The target is a response regulator from Flavobacterium.

Target sequence: MMNTEKLNVILIGDNIETQIVFKNALSKLGKLCQIGDYFSIDKAVANPGKFSLENPHIIFLDTNKNATDCSNDVKKIRDWEPFKKCSLVVYDSNSQLRDTAAIFSEGADVFINKPYDFPRLKKVIGNILSTDWNVNRSNVNRINYFL

Starting binder sequence: DLDYQVDIEVEDKDGNVEVEIDVKPLDSEYDGKDIKVKVRKLNDNIIVVELKYKDKDGDEWDIKFAFRLAN

This is the structural model for those sequences.
């Protein structure tokens, strides 16, 4: 069996502590990951490197912004073709985002509120990775058929 | 499976159906670690599933998933 599936993961955010927590959680899950770590969307777009050349499987966007600014960030991500089909997880480390309707309308797939605890964050990330999002990203409706 | 109590509530708010599922572990070690799942329609094309989980330290997790309806 040929298994070439490395999970291409992009982390975007300007909170160094959060980025370290995510990288540590990813490294400890045992899943083979290629991780691109960027302080902003603009830097991720400007520095595609090998991580973005294969279209990422998952983007984790750390936001500490209000709903309007976060929604604009999601739109900016989805307007760039290499990021259009990946799973987009929005993570609100400050628990300030009250209304998530706009980010889902603009293309976010998952929203996570307030995981400051490494064991819980590791567990949540593991569950997300175990869902096989890259197989189902273009058709989130697969779960709709089970509902 | 036998370790959980599941309560399901369905509510229709002016054509917007919400389903709430409360999963309570019966094991005393997991007392207070209820899992709440709420399913609601965000708009004509998107269903949001909300998972609320309170861990043993009292911290509350709120995770939401968007599922897009096929046409």
């Amino acid at each position: 069996m040929m298994n070439t599936e490395k999970l291409n993961v992009i982390l975007i955010g300007d909170n160094i502590e959060t980025q370290i927590v995510f990288k540590n959680a990813l490294s400890k899950l045992g899943k083979l990951c290629q991780i691109g770590d960027y302080f902003s969307i603009d830097k991720a777009v400007a520095n595609p490197g090998k991580f973005s050349l294969e279209n990422p499987h998952i983007i984790f966007l750390d936001t500490n912004k209000n709903a309007t600014d976060c929604s604009n960030d999601v739109k900016k991500i989805r307007d760039w073709e290499p990021f259009k089909k990946c799973s987009l997880v929005v993570y609100d480390s400050n628990s300030q985002l009250r209304d998530t309707a706009a980010i889902f309308s603009e293309g976010a797939d998952v929203f996570i509120n307030k995981p400051y605890d490494f064991p819980r964050l590791k567990k949540v990330i593991g569950n997300i990775l175990s869902t096989d999002w890259n197989v189902n990203r273009s058709n989130v409706n697969r779960i709709n058929y089970f509902l | 499976d036998l370790d959980y109590q599941v309560d399901i509530e369905v509510e229709d708010k002016d054509g917007n159906v919400e389903v709430e599922i409360d999963v309570k572990p019966l094991d005393s070690e997991y007392d207070g670690k209820d899992i709440k799942v709420k399913v609601r329609k965000l708009n004509d094309n998107i269903i949001v599933v909300e998972l609320k989980y309170k861990d043993k330290d009292g911290d509350e997790w709120d995770i939401k998933f968007a599922f897009r309806l096929a046409n």

Everything said here about structure and binding comes from computational prediction, not from measurement.

## Proline at position 70

Would the A70P candidate outcompete the reference, our best design so far and for now the starting binder? Plausibly not; the predictions look evenly matched. Position 70 lies in a loop at the binder's end, where neither alanine nor the more rigid proline keeps hold of the target. A70 stays.

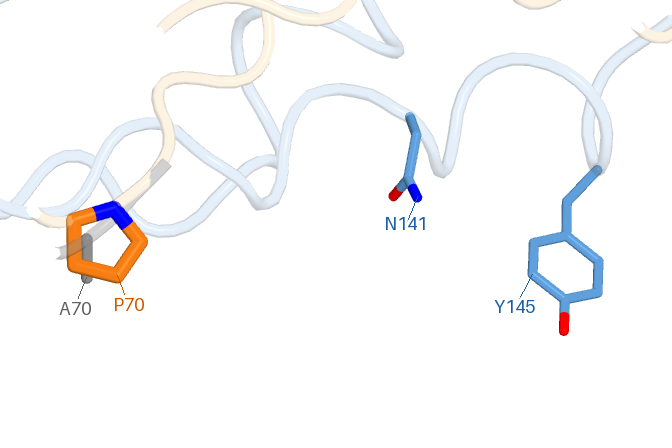
A70P near the target's N141 and Y145, with the old side chain in gray, the new one in orange and target residues in blue. Here and below, any dashes link polar atoms that lie close in one sampled model; some don't hold up in repeat predictions, and the text doesn't count them.

## Positions 43, 62 and 68

Are N43E, D62A and R68F together likely to hurt the interaction? Yes, they are predicted to, and we keep the reference.

On the binder's third strand, N43 only grazes the target's S105. On the fifth, D62 forms a backbone hydrogen bond with the target's N113, while R68 hydrogen-bonds to the backbone of F104 and A108 and forms a salt bridge with D109. Phenylalanine cannot replace arginine's polar bonds, which makes R68F a suspect. But the candidate cannot be placed reliably, and no mutation is tested alone.

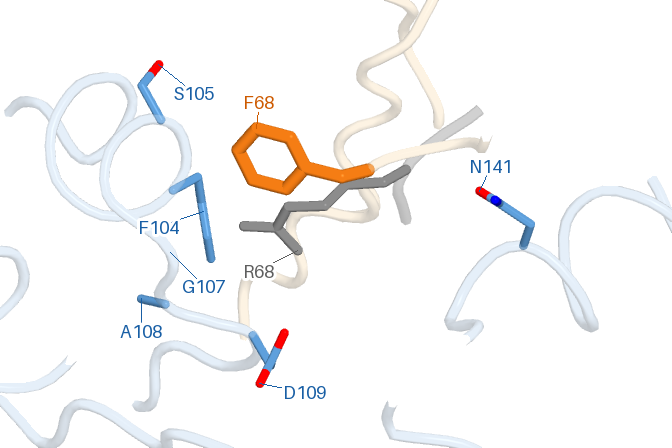
R68F, laid onto the earlier pose, near the target's F104, G107, A108 and D109.

## Lysine at position 5

Is the Q5K candidate going to bind worse? No, about equally, by prediction. At this stage, position 5 on the binder's first strand has no lasting target contact with either side chain, so the added charge apparently finds no partner. Q5 remains.

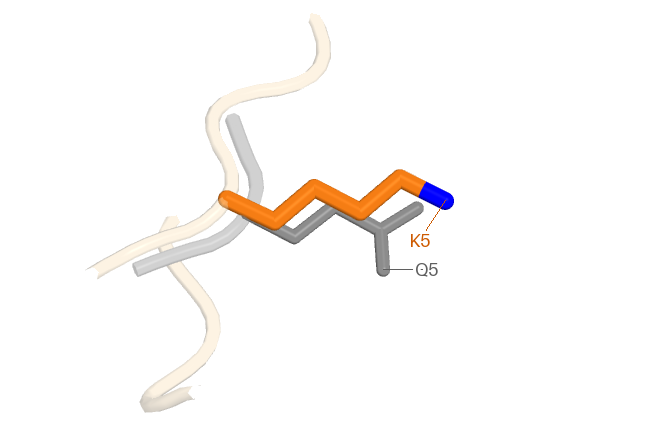
Q5K, with the old binder laid onto the new pose and no target residue close enough to draw.

## Lysine at position 12

Would D12K beat the reference? Plausibly not; the two are modelled as about level. D12, farther along the first strand, makes no consistent target contact. The candidate's pose is uncertain, so we cannot say what the reversed charge does, and the reference stands.

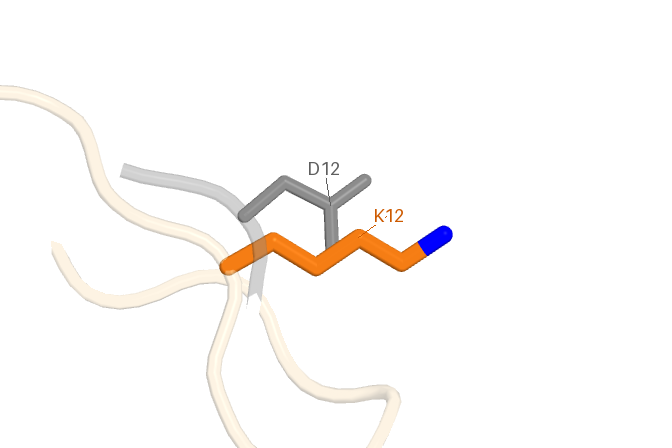
D12K, with no target residue close enough to draw.

## Serine at position 62

Is D62S likely to weaken the interaction? No, it is predicted to help, and this candidate becomes the reference.

Serine keeps aspartate's backbone hydrogen bond with the target's N113, but the pose shifts. The binder's Y53 now rests against the target's R120, while D59 loses its salt bridge to R120 and W61 loses contact with V124. A smaller, neutral side chain may let the fifth strand settle differently, though the contacts offer no single explanation.

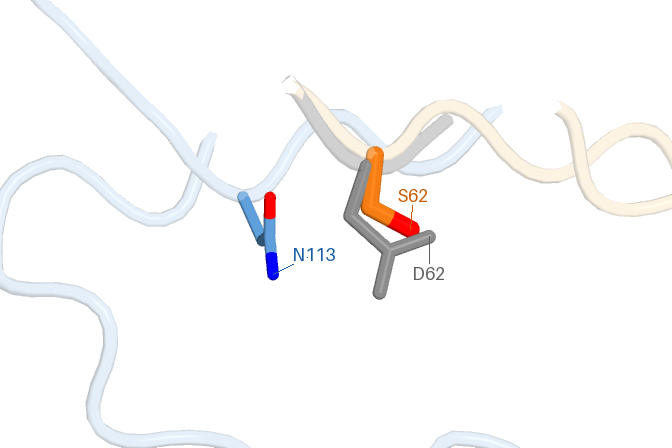
D62S beside the target's N113.

## Positions 35, 49 and 63

Will a candidate with I35V, V49D and I63T bind worse? Yes, far worse in the prediction, so none is kept.

These positions, on the binder's third, fourth and fifth strands, all supply hydrophobic contact. I35 meets the target's L147, V49 meets I143, and I63 lies against I112, V124 and F146. The mutations respectively shorten a side chain, introduce a charge and add a hydroxyl, and no dependable pose remains. They probably spoil a nonpolar surface, but we cannot divide the blame.

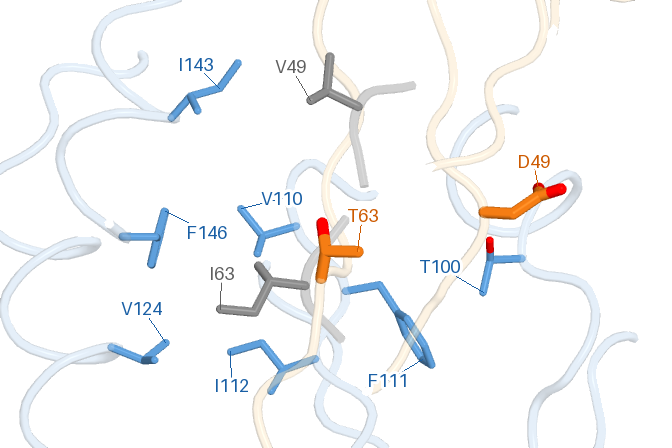
I63T and V49D, laid onto the earlier pose, near the target's I112, V124, I143 and F146.

## Phenylalanine at position 64

Would K64F outcompete the reference? No, it is expected to lose, and K64 stays.

This fifth-strand lysine lays its hydrocarbon stem against the target's F104 and F111, hydrogen-bonds to T100 and pairs its backbone with F111. A ring might suit those aromatic neighbors, but it cannot make lysine's side-chain hydrogen bond. With the candidate's placement unresolved, the cause of the loss remains open.

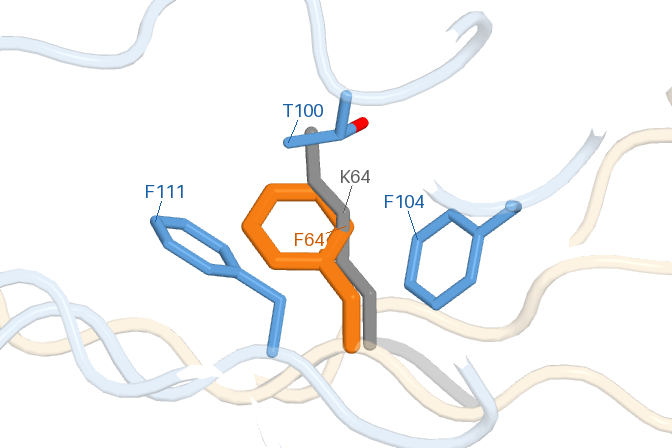
K64F beside the target's T100, F104 and F111.

## Glutamine at position 61

Does W61Q stand to hurt the interaction? Yes, the predicted damage is large, and we keep W61.

The tryptophan, also on the fifth strand, lies against the target's K114 and R120. Its broad ring suits such long, positively charged side chains. Glutamine is smaller and more polar, and the candidate finds no convincing pose, suggesting that the ring is an anchor.

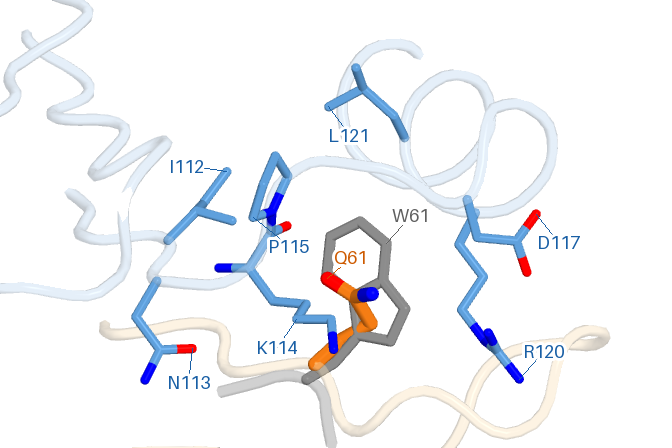
W61Q, laid onto the earlier pose, near the target's I112, K114, P115 and R120.

## Alanine at position 3

Is the D3A candidate going to bind worse? No, it is predicted to bind far better, and it becomes the reference.

D3, early in the binder's first strand, has no stable target contact. A3 forms a backbone hydrogen bond with L147, the target's last residue. Its neighbors join in: the binder's L2 meets the target's F146, Q5 rests against N144, and D7 hydrogen-bonds to N144. Removing a negative charge near the end of the target's chain may allow the two strands to pair. Notice that alanine's own new bond uses only its backbone.

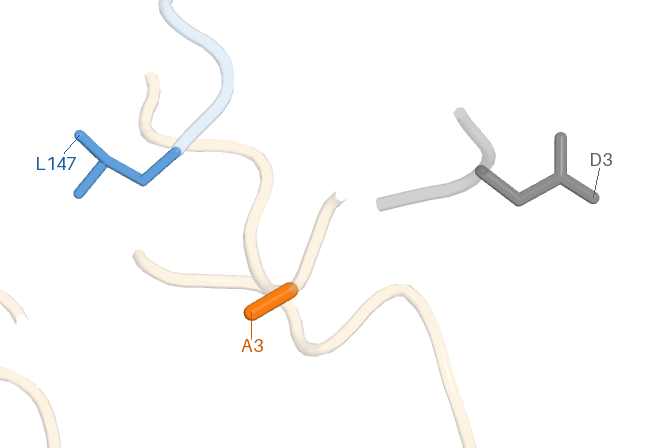
D3A beside the target's L147, with the old binder laid onto the new pose.

## Phenylalanine at position 4

Would Y4F win against the new reference? No, it is predicted to lose by a wide margin, so Y4 stays.

Y4 both leans on the target's L147 and hydrogen-bonds to its backbone. F4 does neither, and the contacts just gained by the binder's L2, A3 and Q5 also vanish. Removing one hydroxyl seems to unfasten this end of the strand. The contacts do not tell us why, since that hydroxyl has no evident partner on the target.

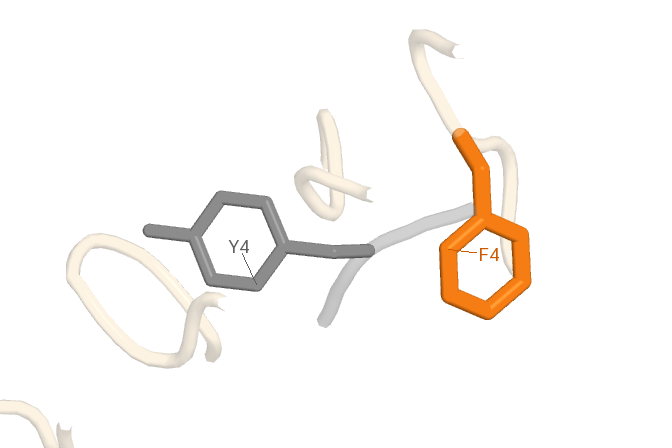
Y4F, with the old binder laid onto the new pose and no target residue close enough to draw.

## Positions 2, 46 and 59

Are L2N, I46L and D59N likely to harm binding? No, together they are predicted to help, and all three enter the reference.

In the binder's opening loop, N2 keeps leucine's contact with the target's F146, and its polar amide allows a new hydrogen bond to N127. On the fourth strand, L46 sits against the target's F104, which isoleucine only brushes. On the fifth, N59 meets Y116, whereas aspartate only skims K114.

Elsewhere, the binder's D1 gains a hydrogen bond to the target's K123, Q5 replaces D7 in bonding to N144, and D7 takes over E9's salt bridge with R142. Each mutation could contribute, but none earns the credit alone.

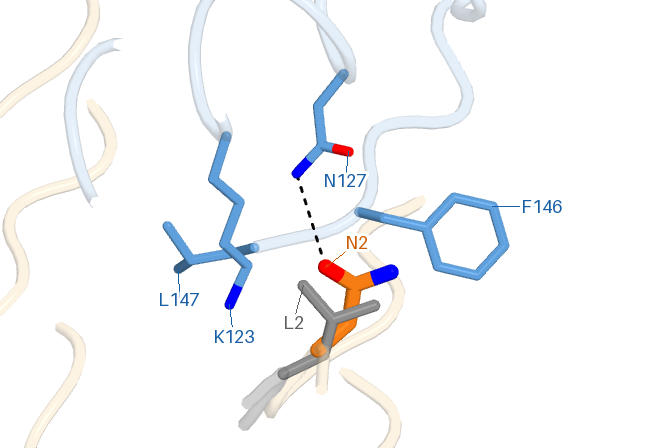
L2N near the target's K123, N127 and F146, with the old binder laid onto the new pose.

## Position 64 again

Will K64F bind worse when made in this reference? No, this time the prediction is about equal, and K64 is retained.

F64 preserves the contacts with the target's F104 and F111, including the backbone bond, but gives up the hydrogen bond to T100. The binder's I8 also gains contact with the target's I143. Perhaps the now-engaged first strand makes the binder more tolerant. The same mutation can fare differently in different backgrounds.

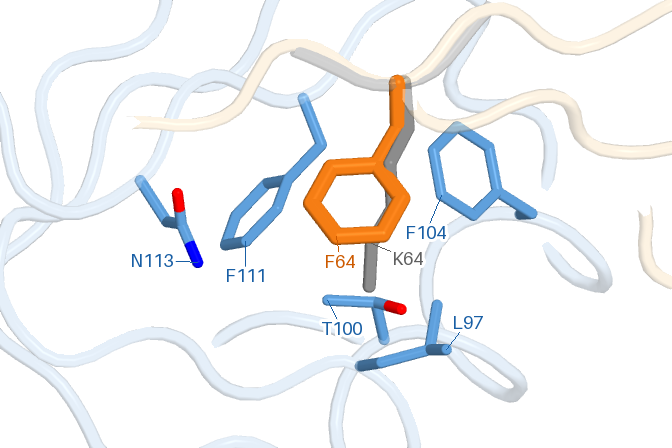
K64F near the target's T100, F104, F111 and N113.

## Tryptophan at position 3

Would A3W outcompete the reference? No, plausibly it would lose; the predicted binding is worse, and A3 stays.

Tryptophan keeps the backbone bond with the target's L147 and reaches R120. However, the binder's Y53 loses contact with L147, and the salt bridge to the target's R142 passes from D7 back to E9. The large ring may crowd its neighbors. Of the three residues tried here, small, neutral alanine fares best.

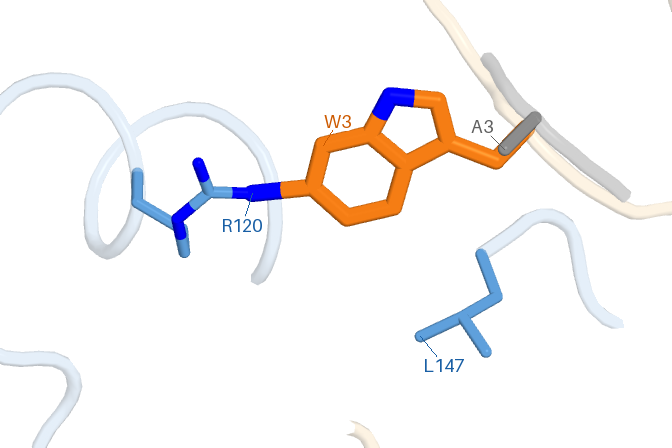
A3W beside the target's R120 and L147.

## Asparagine at position 67

Is F67N likely to hurt the interaction? Yes, severely according to the prediction, so F67 remains.

From the fifth strand, F67 presses against the target's N141, R142 and I143. The smaller, polar asparagine only brushes R137, S138, N139 and R142. The pose shifts, and although the binder's L51 and I63 find the target's F146, D1 loses its bond to K123 and N2 lets go of N127 and F146. The ring probably helps hold the whole interface in position.

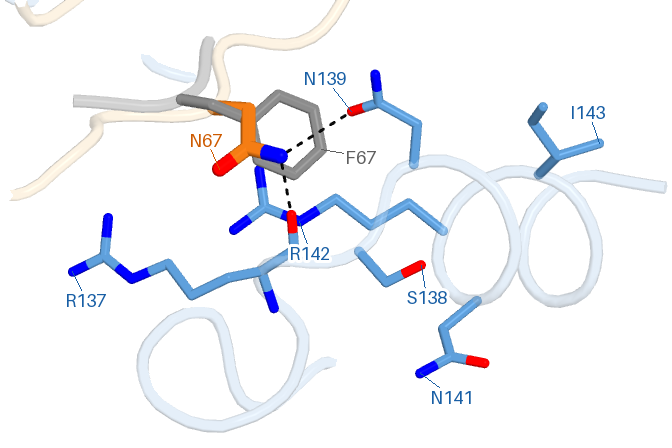
F67N near the target's R137, N141, R142 and I143.

## Tyrosine at position 65

Is the F65Y candidate going to bind worse? Yes, that is the prediction, and we keep F65.

This fifth-strand ring sits among the target's V110, I143 and Y145. Tyrosine retains those contacts, reaches W133 and hydrogen-bonds to Y145. Yet the binder's N2 loses its bond to the target's N127, Y4 loses side-chain contact with L147, and I63 parts from I128. Fitting a hydroxyl into this largely nonpolar site may cost more than its hydrogen bond returns.

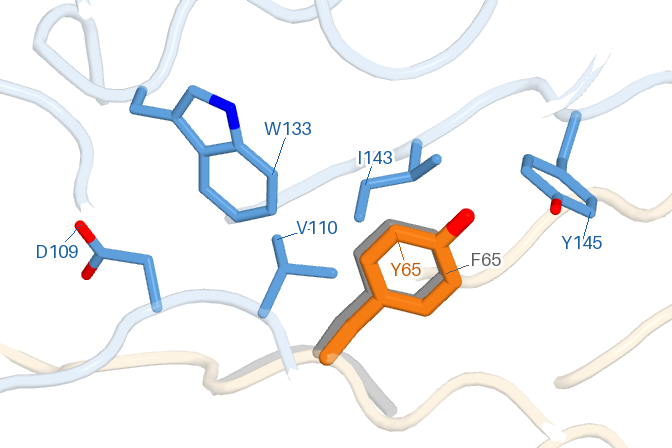
F65Y among the target's V110, W133, I143 and Y145.

## Isoleucine at position 60

Would E60I beat the reference? No, it is expected to fall behind, and E60 stays.

On the fifth strand, E60 only grazes the target's Y116, and isoleucine makes no lasting contact. Farther away, the binder's N2 and Q5 lose their bonds to the target's N127 and N144, while D7 and V10 gain others. An exposed position may simply suit a charged residue better, but the local contacts do not explain the result.

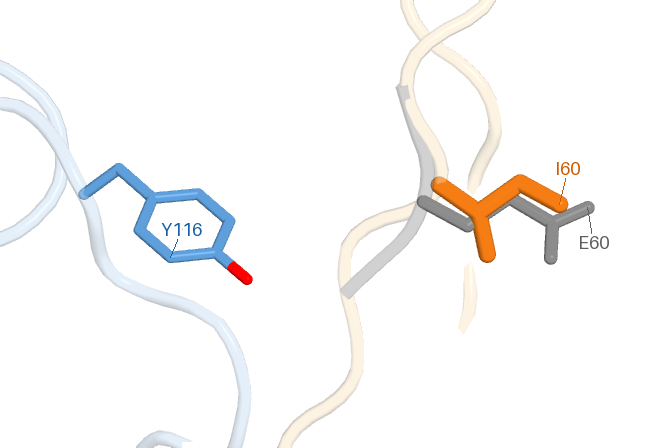
E60I near the target's Y116.

## Phenylalanine at position 6

Should we expect V6F to hurt the interaction? Yes, it is predicted to, and V6 is kept.

Both residues pair their backbone with the target's Y145, and the ring adds contact with Y145 and L147. The binder's E9, V10 and D12 also gain contacts, but Y4 loses side-chain contact with L147, and N2 and Q5 lose their hydrogen bonds. The extra bulk may pry at the start of the first strand, where compact valine fits comfortably.

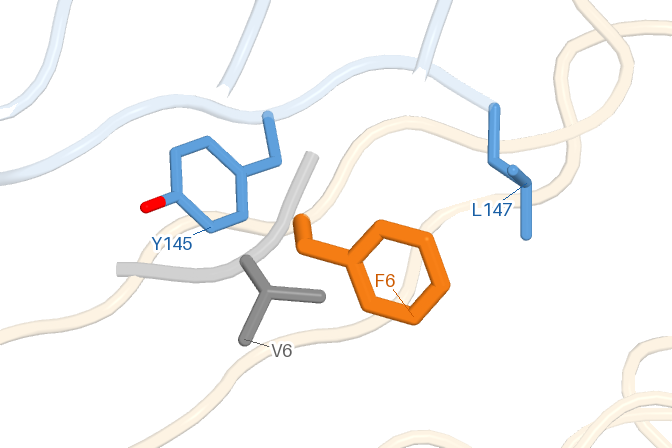
V6F beside the target's Y145 and L147.

## What this target wants

The best design overall carries L2N, D3A, I46L, D59N and D62S. It is predicted to bind far better than the starting binder, with a confidently modelled interface.

Final binder sequence: DNAYQVDIEVEDKDGNVEVEIDVKPLDSEYDGKDIKVKVRKLNDNLIVVELKYKDKDGNEWSIKFAFRLAN

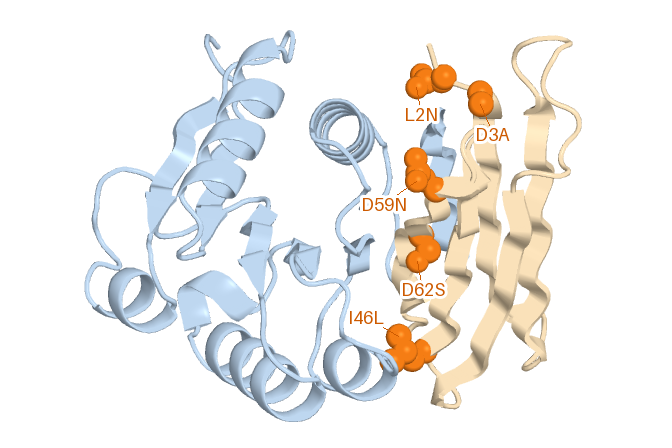
The whole final complex, with the target pale blue, the binder pale orange and side chains that differ from the start as orange spheres.

The predictions favor a binder that pairs backbones with two stretches of the target. Its first strand, from A3 to D12, runs along the target's L147 to N139, and its fifth, through S62, K64 and A66, follows N113, F111 and D109. Along the first, they favor a small, neutral residue at 3, tyrosine at 4 and compact valine at 6. Along the fifth, serine is preferred to aspartate at 62.

They also favor hydrophobic side chains to anchor that pairing: W61 against the target's P115, R120, V124 and L147, F65 among V110, I143 and Y145, and F67 on N141 to I143. The binder's I63 covers the target's V110, I112 and I128, and R68 bonds with F104, A108 and D109, although these two were changed only alongside other positions. Lysine at 64 serves at least as well as phenylalanine.

The predictions argue against replacing the rings at 61 and 67 with polar amides, exchanging tyrosine and phenylalanine at 4 or 65, putting isoleucine at 60, and adding large rings at 3 or 6. Here, a new local contact often comes at the expense of the fit elsewhere.